# Antibody substitutions against a bacterial FeoA-like protein

The target is a bacterial ferrous iron transporter FeoA-like domain-containing protein.

Target sequence: MKSLLEIPAHTTVKIISVSGGKGSRRILAQLGMGIGSMIKIKRNAPFAGPLLIENHGASVAIGRGVAAKIMVEEI

Starting Fv, numbered sequentially along each chain: VH: EVQLVESGPGLVKPSETLSLTCTVSRFSISNEGWTWIRQPPGKGLEWIGGIADSGNAAYSSWAKSRVTISVDTSKNQFSLKLSSVTAADTAVYYCARAGELDPKGSYEFDLWGQGTLVTVSS VL: DIQMTQSPSSLSASVGDRVTITCQSIKSISSPYVGWYQQKPGKAPKLLIYEASKLHSGVPSRFSGSGSGTDFTLTISSLQPEDFATYYCAGEDRRSGTWTFGQGTKVEIK

In silico complex, binder last:
Amino acid sequence: MKSLLEIPAHTTVKIISVSGGKGSRRILAQLGMGIGSMIKIKRNAPFAGPLLIENHGASVAIGRGVAAKIMVEEI
Amino acid sequence: EVQLVESGPGLVKPSETLSLTCTVSRFSISNEGWTWIRQPPGKGLEWIGGIADSGNAAYSSWAKSRVTISVDTSKNQFSLKLSSVTAADTAVYYCARAGELDPKGSYEFDLWGQGTLVTVSS
Amino acid sequence: DIQMTQSPSSLSASVGDRVTITCQSIKSISSPYVGWYQQKPGKAPKLLIYEASKLHSGVPSRFSGSGSGTDFTLTISSLQPEDFATYYCAGEDRRSGTWTFGQGTKVEIK
């Protein structure tokens, strides 16, 4: 089980848990994601750039602070 | 072939600001990431900071309070400003590209300038 | 910032020797975020290995990388005259986006 931050681009993962505060879970819920959701990392940016993910065909940018709290399993 | 060339003053007085420019040829600076690394004489490599194509920058912990990295897309250049220099800032300064080596999203410093020595001395 | 510690800091070897250099970080680093660099005197560094184990374009097959977690290794299977140089590992802290080089390993002619 790894943090979403550690997953290479073009990898599909399942959200296993979300650690940290209620803000992280709310951000995910607003994006239609939660535990059990299957998402794909489209692009990892260098340095402090955000992660670009795909959820049900839609592209969404996630900041590193939120991504660090999302634990996933590769499929 | 893509080339990076560092330019700027080779001598800077203590307490002043070190200012360097990296000129990128045959590749658009709006792509990939761009970084500065330095090497004090006889010592190892020290990462200073970098800037992503999104405009987000990251800096080493020692650099955060003194360093600004910025991009000038019209000139295809990125720059380093390091304020309040001391003799400890004497080093060869390299600019480099943080290139995407694999579609899987790994980035590494795959292209380097030749380096420029900056001496801090009164 | 993560801390990368290389071992040894220097070594002497003969042409044809097998050379092993290690790099250890305080925190676990995923393999895609570890690289190895070679630097010859008076020259800029150049990338040898990315993603802990993948050879960069044009790098001879005598170079190999391995490791995961906190421990990473660069191996030169049969040292050549052009391999006498200083070698650096580098790792990225994905949370902050910061990078750290190891202190370097100088490989010298015996």
């Amino acid at each position: 089980m790894k943090s979403l931050l550690e997953i290479p681009a073009h990898t599909t993962v399942k959200i296993i848990s979300v650690s940290g505060g209620k803000g992280s879970r709310r951000i995910l819920a607003q994006l239609g994601m939660g535990i059990g959701s299957m998402i794909k990392i489209k692009r990892n940016a260098p340095f402090a750039g955000p992660l670009l993910i795909e959820n049900h065909g839609a592209s969404v940018a996630i900041g590193r602070g939120v991504a660090a709290k999302i634990m996933v399993e590769e499929i | 072939e893509v080339q990076l060339v560092e330019s700027g003053p080779g001598l800077v007085k203590p307490s002043e600001t070190l200012s360097l420019t990296c000129t990128v040829s045959r590749f658009s600076i709006s792509n990939e990431g761009w970084t500065w690394i330095r090497q004090p004489p006889g010592k190892g490599l020290e990462w200073i900071g970098g800037i992503a194509d999104s405009g987000n920058a990251a800096y080493s912990s020692w650099a955060k309070s003194r360093v600004t990295i910025s991009v000038d897309t019209s000139k295809n250049q990125f720059s380093l400003k390091l304020s309040s220099v001391t003799a400890a800032d004497t080093a060869v300064y390299y600019c480099a590209r943080a290139g995407e080596l694999d579609p899987k999203g790994s980035y590494e410093f795959d292209l380097w300038g030749q380096g420029t020595l900056v001496t801090v001395s009164s | 910032d993560i801390q990368m510690t290389q071992s040894p800091s220097s070594l002497s070897a003969s042409v044809g020797d097998r050379v092993t250099i290690t790099c250890q970080s305080i925190k676990s680093i995923s393999s895609p975020y570890v690289g190895w660099y070679q630097q010859k005197p008076g020259k800029a560094p150049k990338l040898l290995i990315y993603e802990a184990s993948k050879l960069h374009s044009g790098v001879p097959s005598r170079f190999s990388g391995s490791g995961s977690g906190t421990d990473f290794t660069l191996t030169i299977s049969s040292l050549q005259p052009e391999d006498f140089a200083t070698y650096y590992c580098a790792g990225e802290d994905r949370r902050s986006g910061t990078w750290t080089f190891g202190q370097g390993t100088k490989v010298e002619i015996k």

All structures and binding effects described here are computed predictions, not measurements.

## The VH loops

Can I order a VH mutant with E to F at position 32, D to S at 102 and G to S at 105 without worrying about losing binding?

Result: Yes, predicted binding improves, and this mutant becomes the template, the best design so far. In CDR-H3, VH S105 forms a backbone hydrogen bond to target N44, which glycine only grazed. VH positions 32 and 102 make no stable contact before or after. VL P32 and Y33 gain contacts with target P8, A9 and N44, while VH D53 loses its salt bridge to target R43. No single substitution can take the credit.

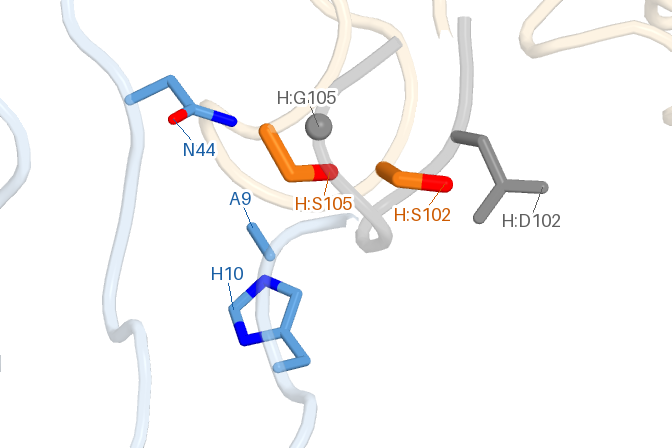
VH G to S at 105 and D to S at 102, with old side chains gray, new ones orange, and target A9, H10 and N44 blue. Throughout, dashed lines are the polar contacts of just the one model drawn; a bond that most other predictions lack is treated as absent in the text.

Judge the VH mutant with G to V at position 50, I to Y at 51 and Y to K at 107: does binding drop?

Result: Yes, predicted binding drops sharply. No reliable complex emerges, so the new contacts are unknown. In the template, VH Y107 lies against target N44, A45 and P46, and VH G50 and I51 skim target F47. Losing the ring or crowding F47 could each be responsible.

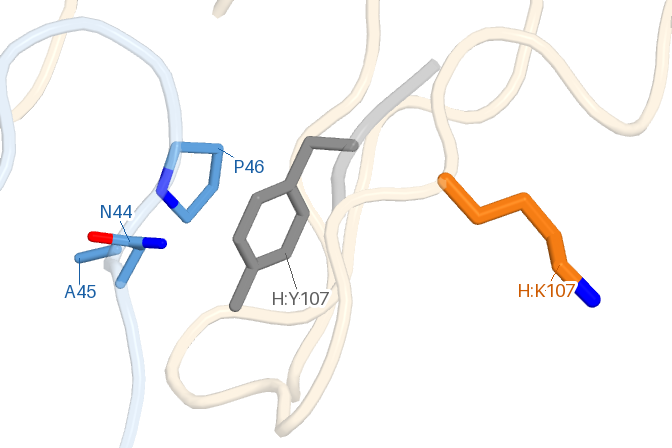
VH Y to K at 107, overlaid on the template's pose, with target N44, A45 and P46.

True or false: VH F to E at position 32, E to D at 100 and L to G at 101 would outperform the template.

Result: True, this mutant is predicted to bind better and becomes the template. VH D100 forms a salt bridge with target R43, which the longer glutamate did not. VH G101 brushes target A9 and H10, and the restored VH E32 makes no stable contact. VH Y107 trades its hydrogen bond to target N44 for one to R64. A shorter acid beside a flexible glycine may let CDR-H3 settle closer.

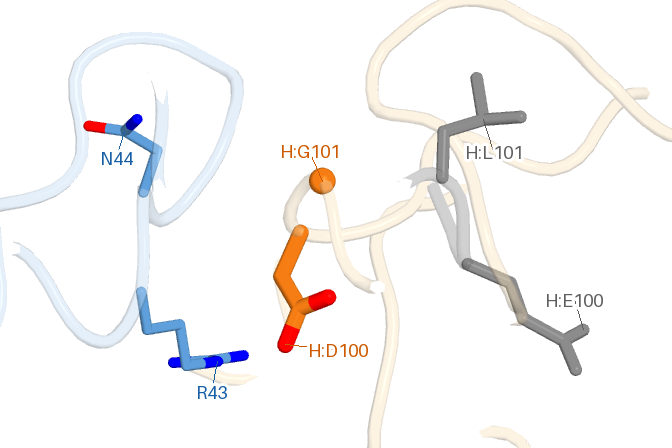
VH E to D at 100 and L to G at 101, with the old binder overlaid on the new pose and target R43 and N44.

Is binding worse or better with VH I to M at position 51, A to V at 52 and S to L at 102?

Result: Worse, by prediction, so the template stays. In CDR-H2, VH position 51 still skims target F47 and 52 still rests on target P46. VH L102 loses serine's faint touch on target H10, and VL Y33 loses target P8 and A9. The added hydrophobic bulk appears to buy little.

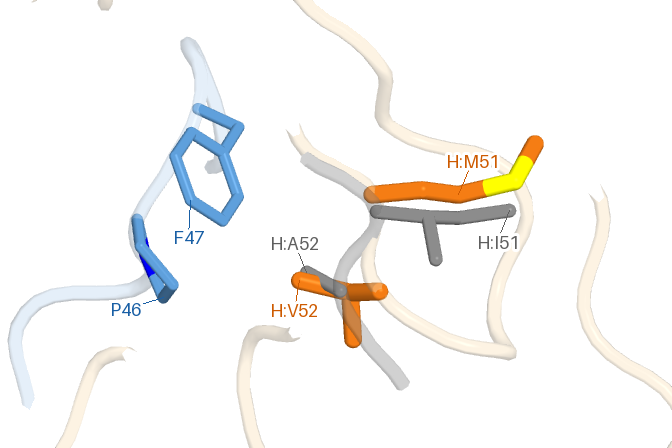
VH A to V at 52 and I to M at 51, with target P46 and F47.

## CDR-H3 and the VL loops

Can I order VH Y to T at position 107, with VL E to D at 51 and E to N at 92, and expect to keep binding?

Result: No, binding likely falls steeply. VH T107 keeps target P46 but loses N44 and the hydrogen bond to R64. Neutral VL N92 forfeits the salt bridge to that same arginine, and the shorter VL D51 no longer meets target P8. Removing two partners of R64 at once is a plausible cause.

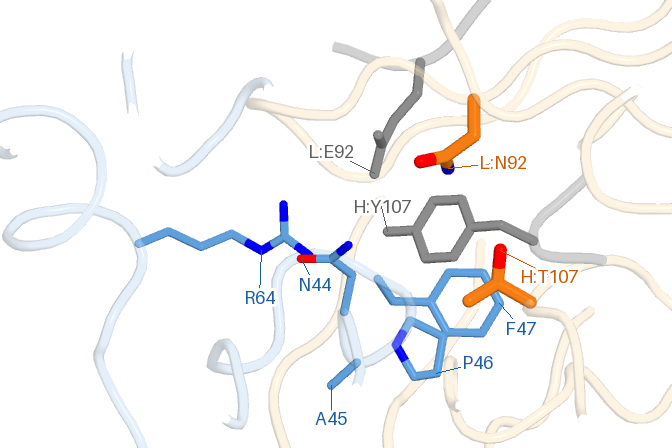
VH Y to T at 107 and VL E to N at 92, with target N44 through F47 and R64.

Judge VH Y to H at position 107, combined with VL R to Y at 95 and S to F at 96: does binding drop?

Result: Yes, the predicted loss is large. VH H107 covers target N44 through P46 but lacks tyrosine's hydrogen bond to R64. In CDR-L3, VL Y95 adds target G65 to the existing A68 contact, while VL F96, like serine, only grazes target A48. VL P32 and Y33 lose their packing against target P8. A ring at VH 107 apparently does not suffice in this combination.

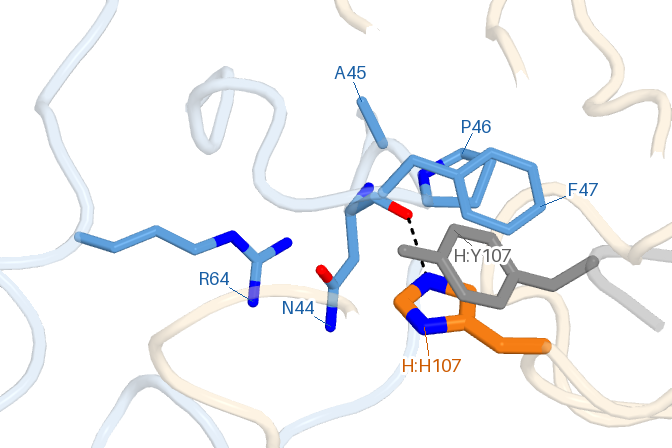
VH Y to H at 107, with target N44 through F47 and R64.

True or false: VL E to V at position 51 would outperform the template.

Result: False, the two are predicted to roughly tie, and the template stays. Both side chains rest against target P8 from CDR-L2. Proline offers a nonpolar surface, so this contact probably does not need the charge.

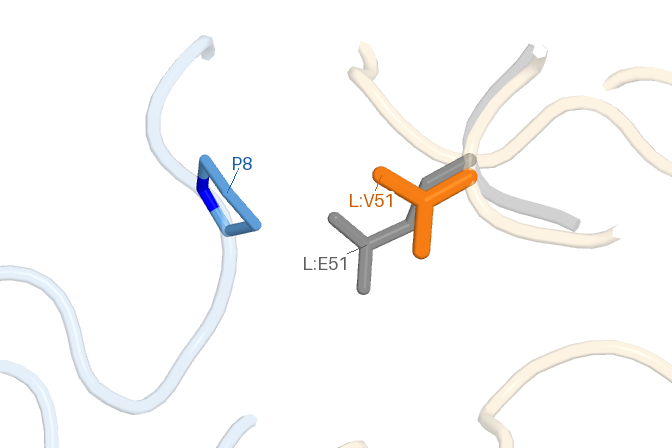
VL E to V at 51, with target P8.

Is binding worse or better with VL P to L at position 32, Y to D at 33 and R to Y at 94?

Result: Far worse in the prediction, with no dependable placement on the target. In the template, VL P32 lies against target E6 and P8, and VL Y33 against P8 and N44. VL R94 hydrogen-bonds to target L5, N44 and R64, despite sharing the charge of R64. Replacing all three probably dismantles much of the VL interface.

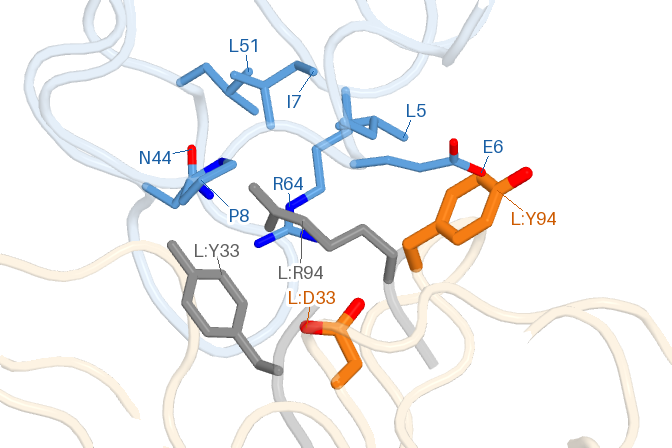
VL R to Y at 94 and Y to D at 33, with target L5 through P8, N44, L51 and R64.

Can I order VH E to N at position 108 without risking binding?

Result: Yes, binding is expected to improve, and this mutant becomes the template. Neither side chain makes a stable target contact, so the effect is presumably indirect, perhaps through the shape or charge of CDR-H3. VH A98 gains target P46, and VL Y33 packs against target I7 and hydrogen-bonds to its backbone. VH T35 loses its packing against target F47.

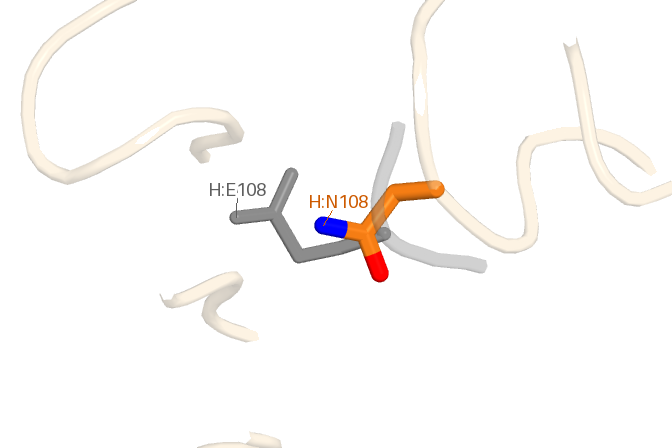
VH E to N at 108, with no target residue near enough to be drawn.

## CDR-H2 and neighboring loops

Judge VH T to S at position 35 and G to N at 50, with VL S to T at 96: does binding drop?

Result: Yes, the modelled drop is steep. VH N50 gains a hydrogen bond to the backbone of target P46, but VH S35 and framework residue W47 lose touch with target F47. VL position 96 still only brushes target A48. A side chain at VH 50 may disturb the pocket around F47, costing more than the new bond returns.

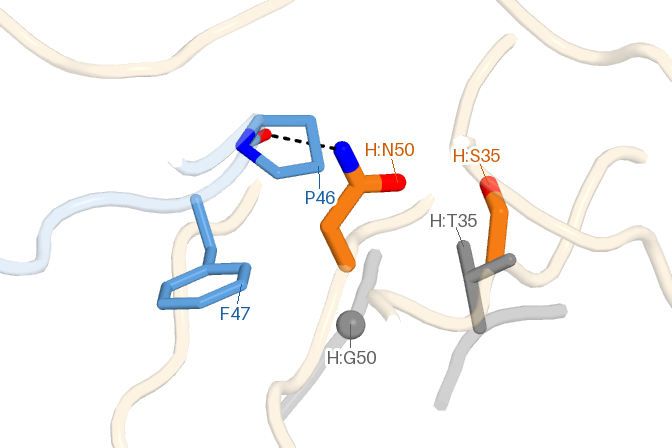
VH G to N at 50 and T to S at 35, with target P46 and F47.

True or false: VH N to K at position 56, G to A at 101 and Y to K at 107 would outperform the template.

Result: False, it is predicted to fall far short. VH K56 hydrogen-bonds to the backbone of target A48, where asparagine only skimmed the loop, and VH A101 still grazes target R43. However, VH K107 loses both target N44 and R64, and VH D100 loses the backbone hydrogen bond it makes to N44 in this template. Lysine seems a poor replacement for a tyrosine that partners an arginine.

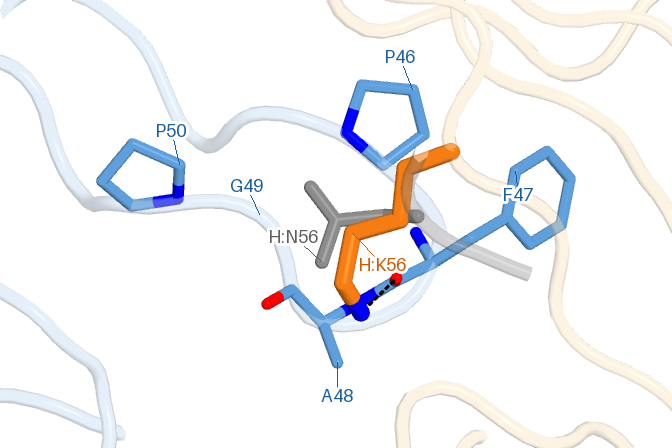
VH N to K at 56, with target P46 through P50.

Is binding worse or better with VH I to W at position 51 and D to E at 100, plus VL S to L at 31?

Result: Much worse, as computed. VH W51 only skims target F47, as isoleucine did. VH E100 loses aspartate's hold on target N44 and P46, and VL L31 loses serine's packing and backbone hydrogen bond with target E6. Both sites may need short side chains to bring the backbone close.

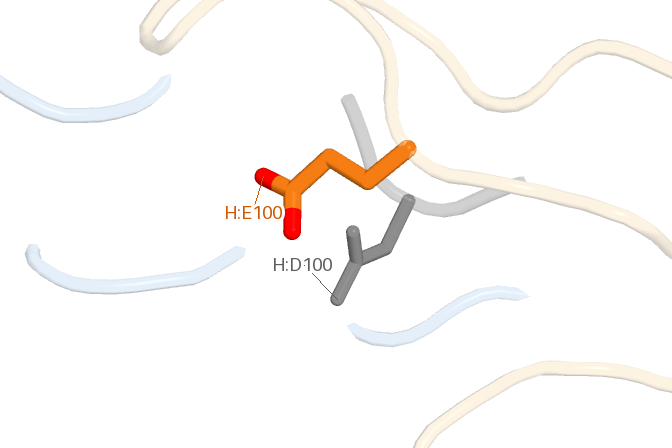
VH D to E at 100, with the old binder overlaid on the new pose and no target residue near enough to be drawn.

Can I order VH G to A at position 50 and N to E at 56, with VL S to A at 31, without worrying about binding?

Result: No, predicted binding falls heavily, and no credible pose is found. In the template, VH G50 borders target F47, VH N56 skims target P46 through P50, and VL S31 holds target E6. Even a methyl group may crowd VH position 50, though the other substitutions could also be responsible.

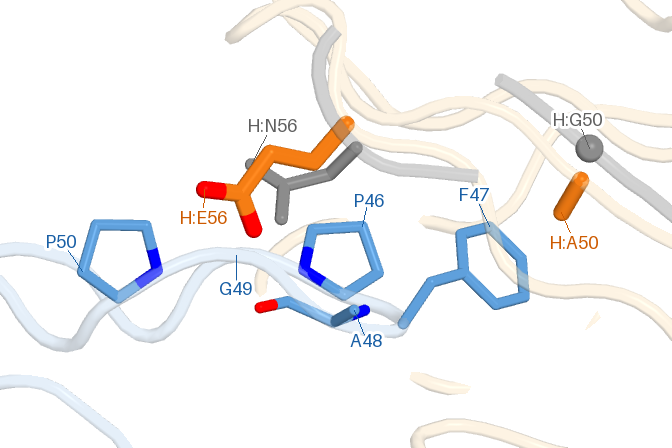
VH N to E at 56 and G to A at 50, with target P46 through P50.

## CDR-H1, CDR-L1 and CDR-L3

Judge VH G to R at position 33, with VL S to K at 31 and R to Y at 95: does binding drop?

Result: Yes, a large drop is predicted. VH R33 presses against target P46 and F47, which glycine only grazed. VL position 95 exchanges target R64 for L5 and A68. VL K31 loses target E6 despite their opposite charges, while VL Y33 slides from target I7 and P8 toward E6. The new packing apparently cannot offset this disruption of CDR-L1.

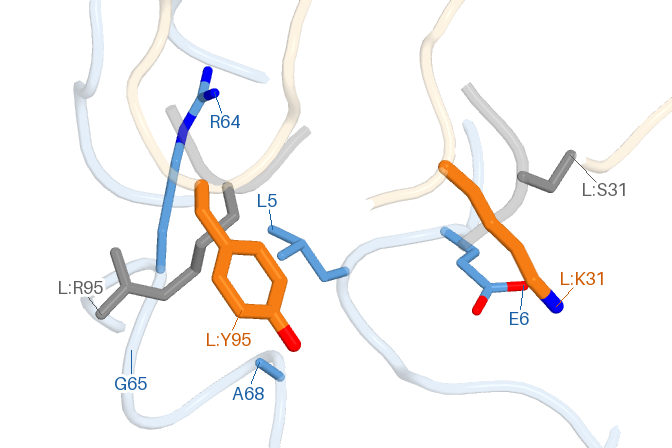
VL R to Y at 95 and S to K at 31, with target L5, E6, R64, G65 and A68.

True or false: VH S to E at position 102, with VL Y to M at 33 and R to V at 95, would outperform the template.

Result: False, it is expected to do far worse. The pose shifts, and VL M33 keeps none of tyrosine's contacts with target I7 and P8. VL V95 only brushes target R64, against which arginine packed, and VH E102 loses serine's faint contact with target R43. The flat ring at VL 33 may help fix the Fv's orientation.

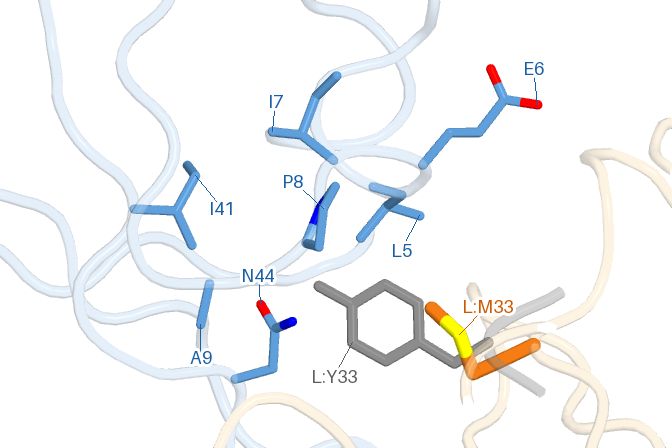
VL Y to M at 33, with target L5 through A9, I41 and N44.

Is binding worse or better with VH G to V at position 33, plus VL Y to D at 33 and G to T at 97?

Result: Considerably worse by prediction, with no trustworthy complex. Both template glycines border target F47, where branched side chains may not fit. Aspartate at VL 33 also seems ill suited to nonpolar target I7 and P8. These explanations cannot be separated here.

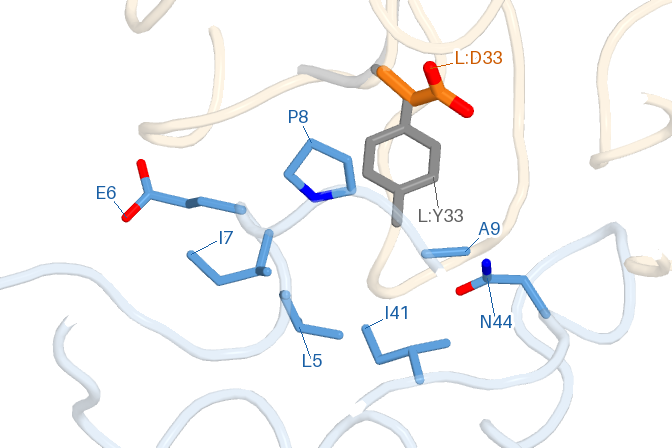
VL Y to D at 33, overlaid on the template's pose, with target L5 through A9, I41 and N44.

## The complete interface

The best design is the template that gained VH N108. It also carries VH D100, G101, S102 and S105, with VL unchanged. Its modelled interface is confident, and it is predicted to bind far better than the start.

Final Fv: VH: EVQLVESGPGLVKPSETLSLTCTVSRFSISNEGWTWIRQPPGKGLEWIGGIADSGNAAYSSWAKSRVTISVDTSKNQFSLKLSSVTAADTAVYYCARAGDGSPKSSYNFDLWGQGTLVTVSS VL: DIQMTQSPSSLSASVGDRVTITCQSIKSISSPYVGWYQQKPGKAPKLLIYEASKLHSGVPSRFSGSGSGTDFTLTISSLQPEDFATYYCAGEDRRSGTWTFGQGTKVEIK

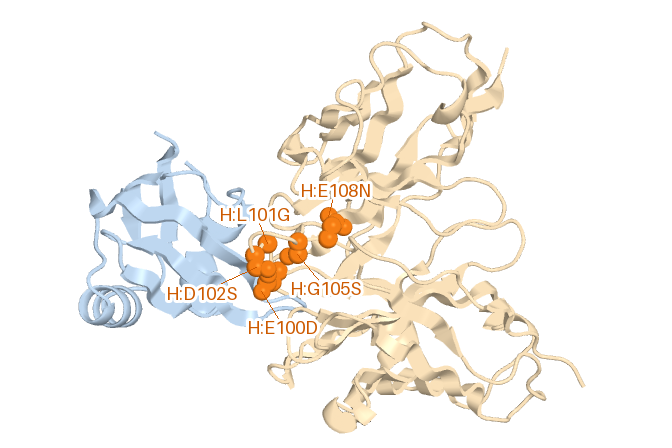
The final complex, with the target pale blue, the binder pale orange, and side chains that differ from the start as orange spheres.

The predictions favor a nonpolar pocket for target F47, lined by VH W47, A58 and A98 and VL W99, with glycine kept nearby at VH 33 and 50. Target N44 and P46 suit a short aspartate at VH 100, supported by small residues at 101, 102 and 105 and asparagine at 108.

Target R64 is best met by tyrosine at VH 107, glutamate at VL 92 and arginines at VL 94 and 95, with VL R94 also bonding to target L5 and N44. Along target E6 through P8, the models prefer a small serine at VL 31 and tyrosine at VL 33, while VL 51 tolerates valine.

The predictions disfavor replacing either tyrosine, enlarging the residues around target F47, or lengthening VH 100 and VL 31. Most of these preferences come from combined substitutions, so they are firmer for each patch than for any single position.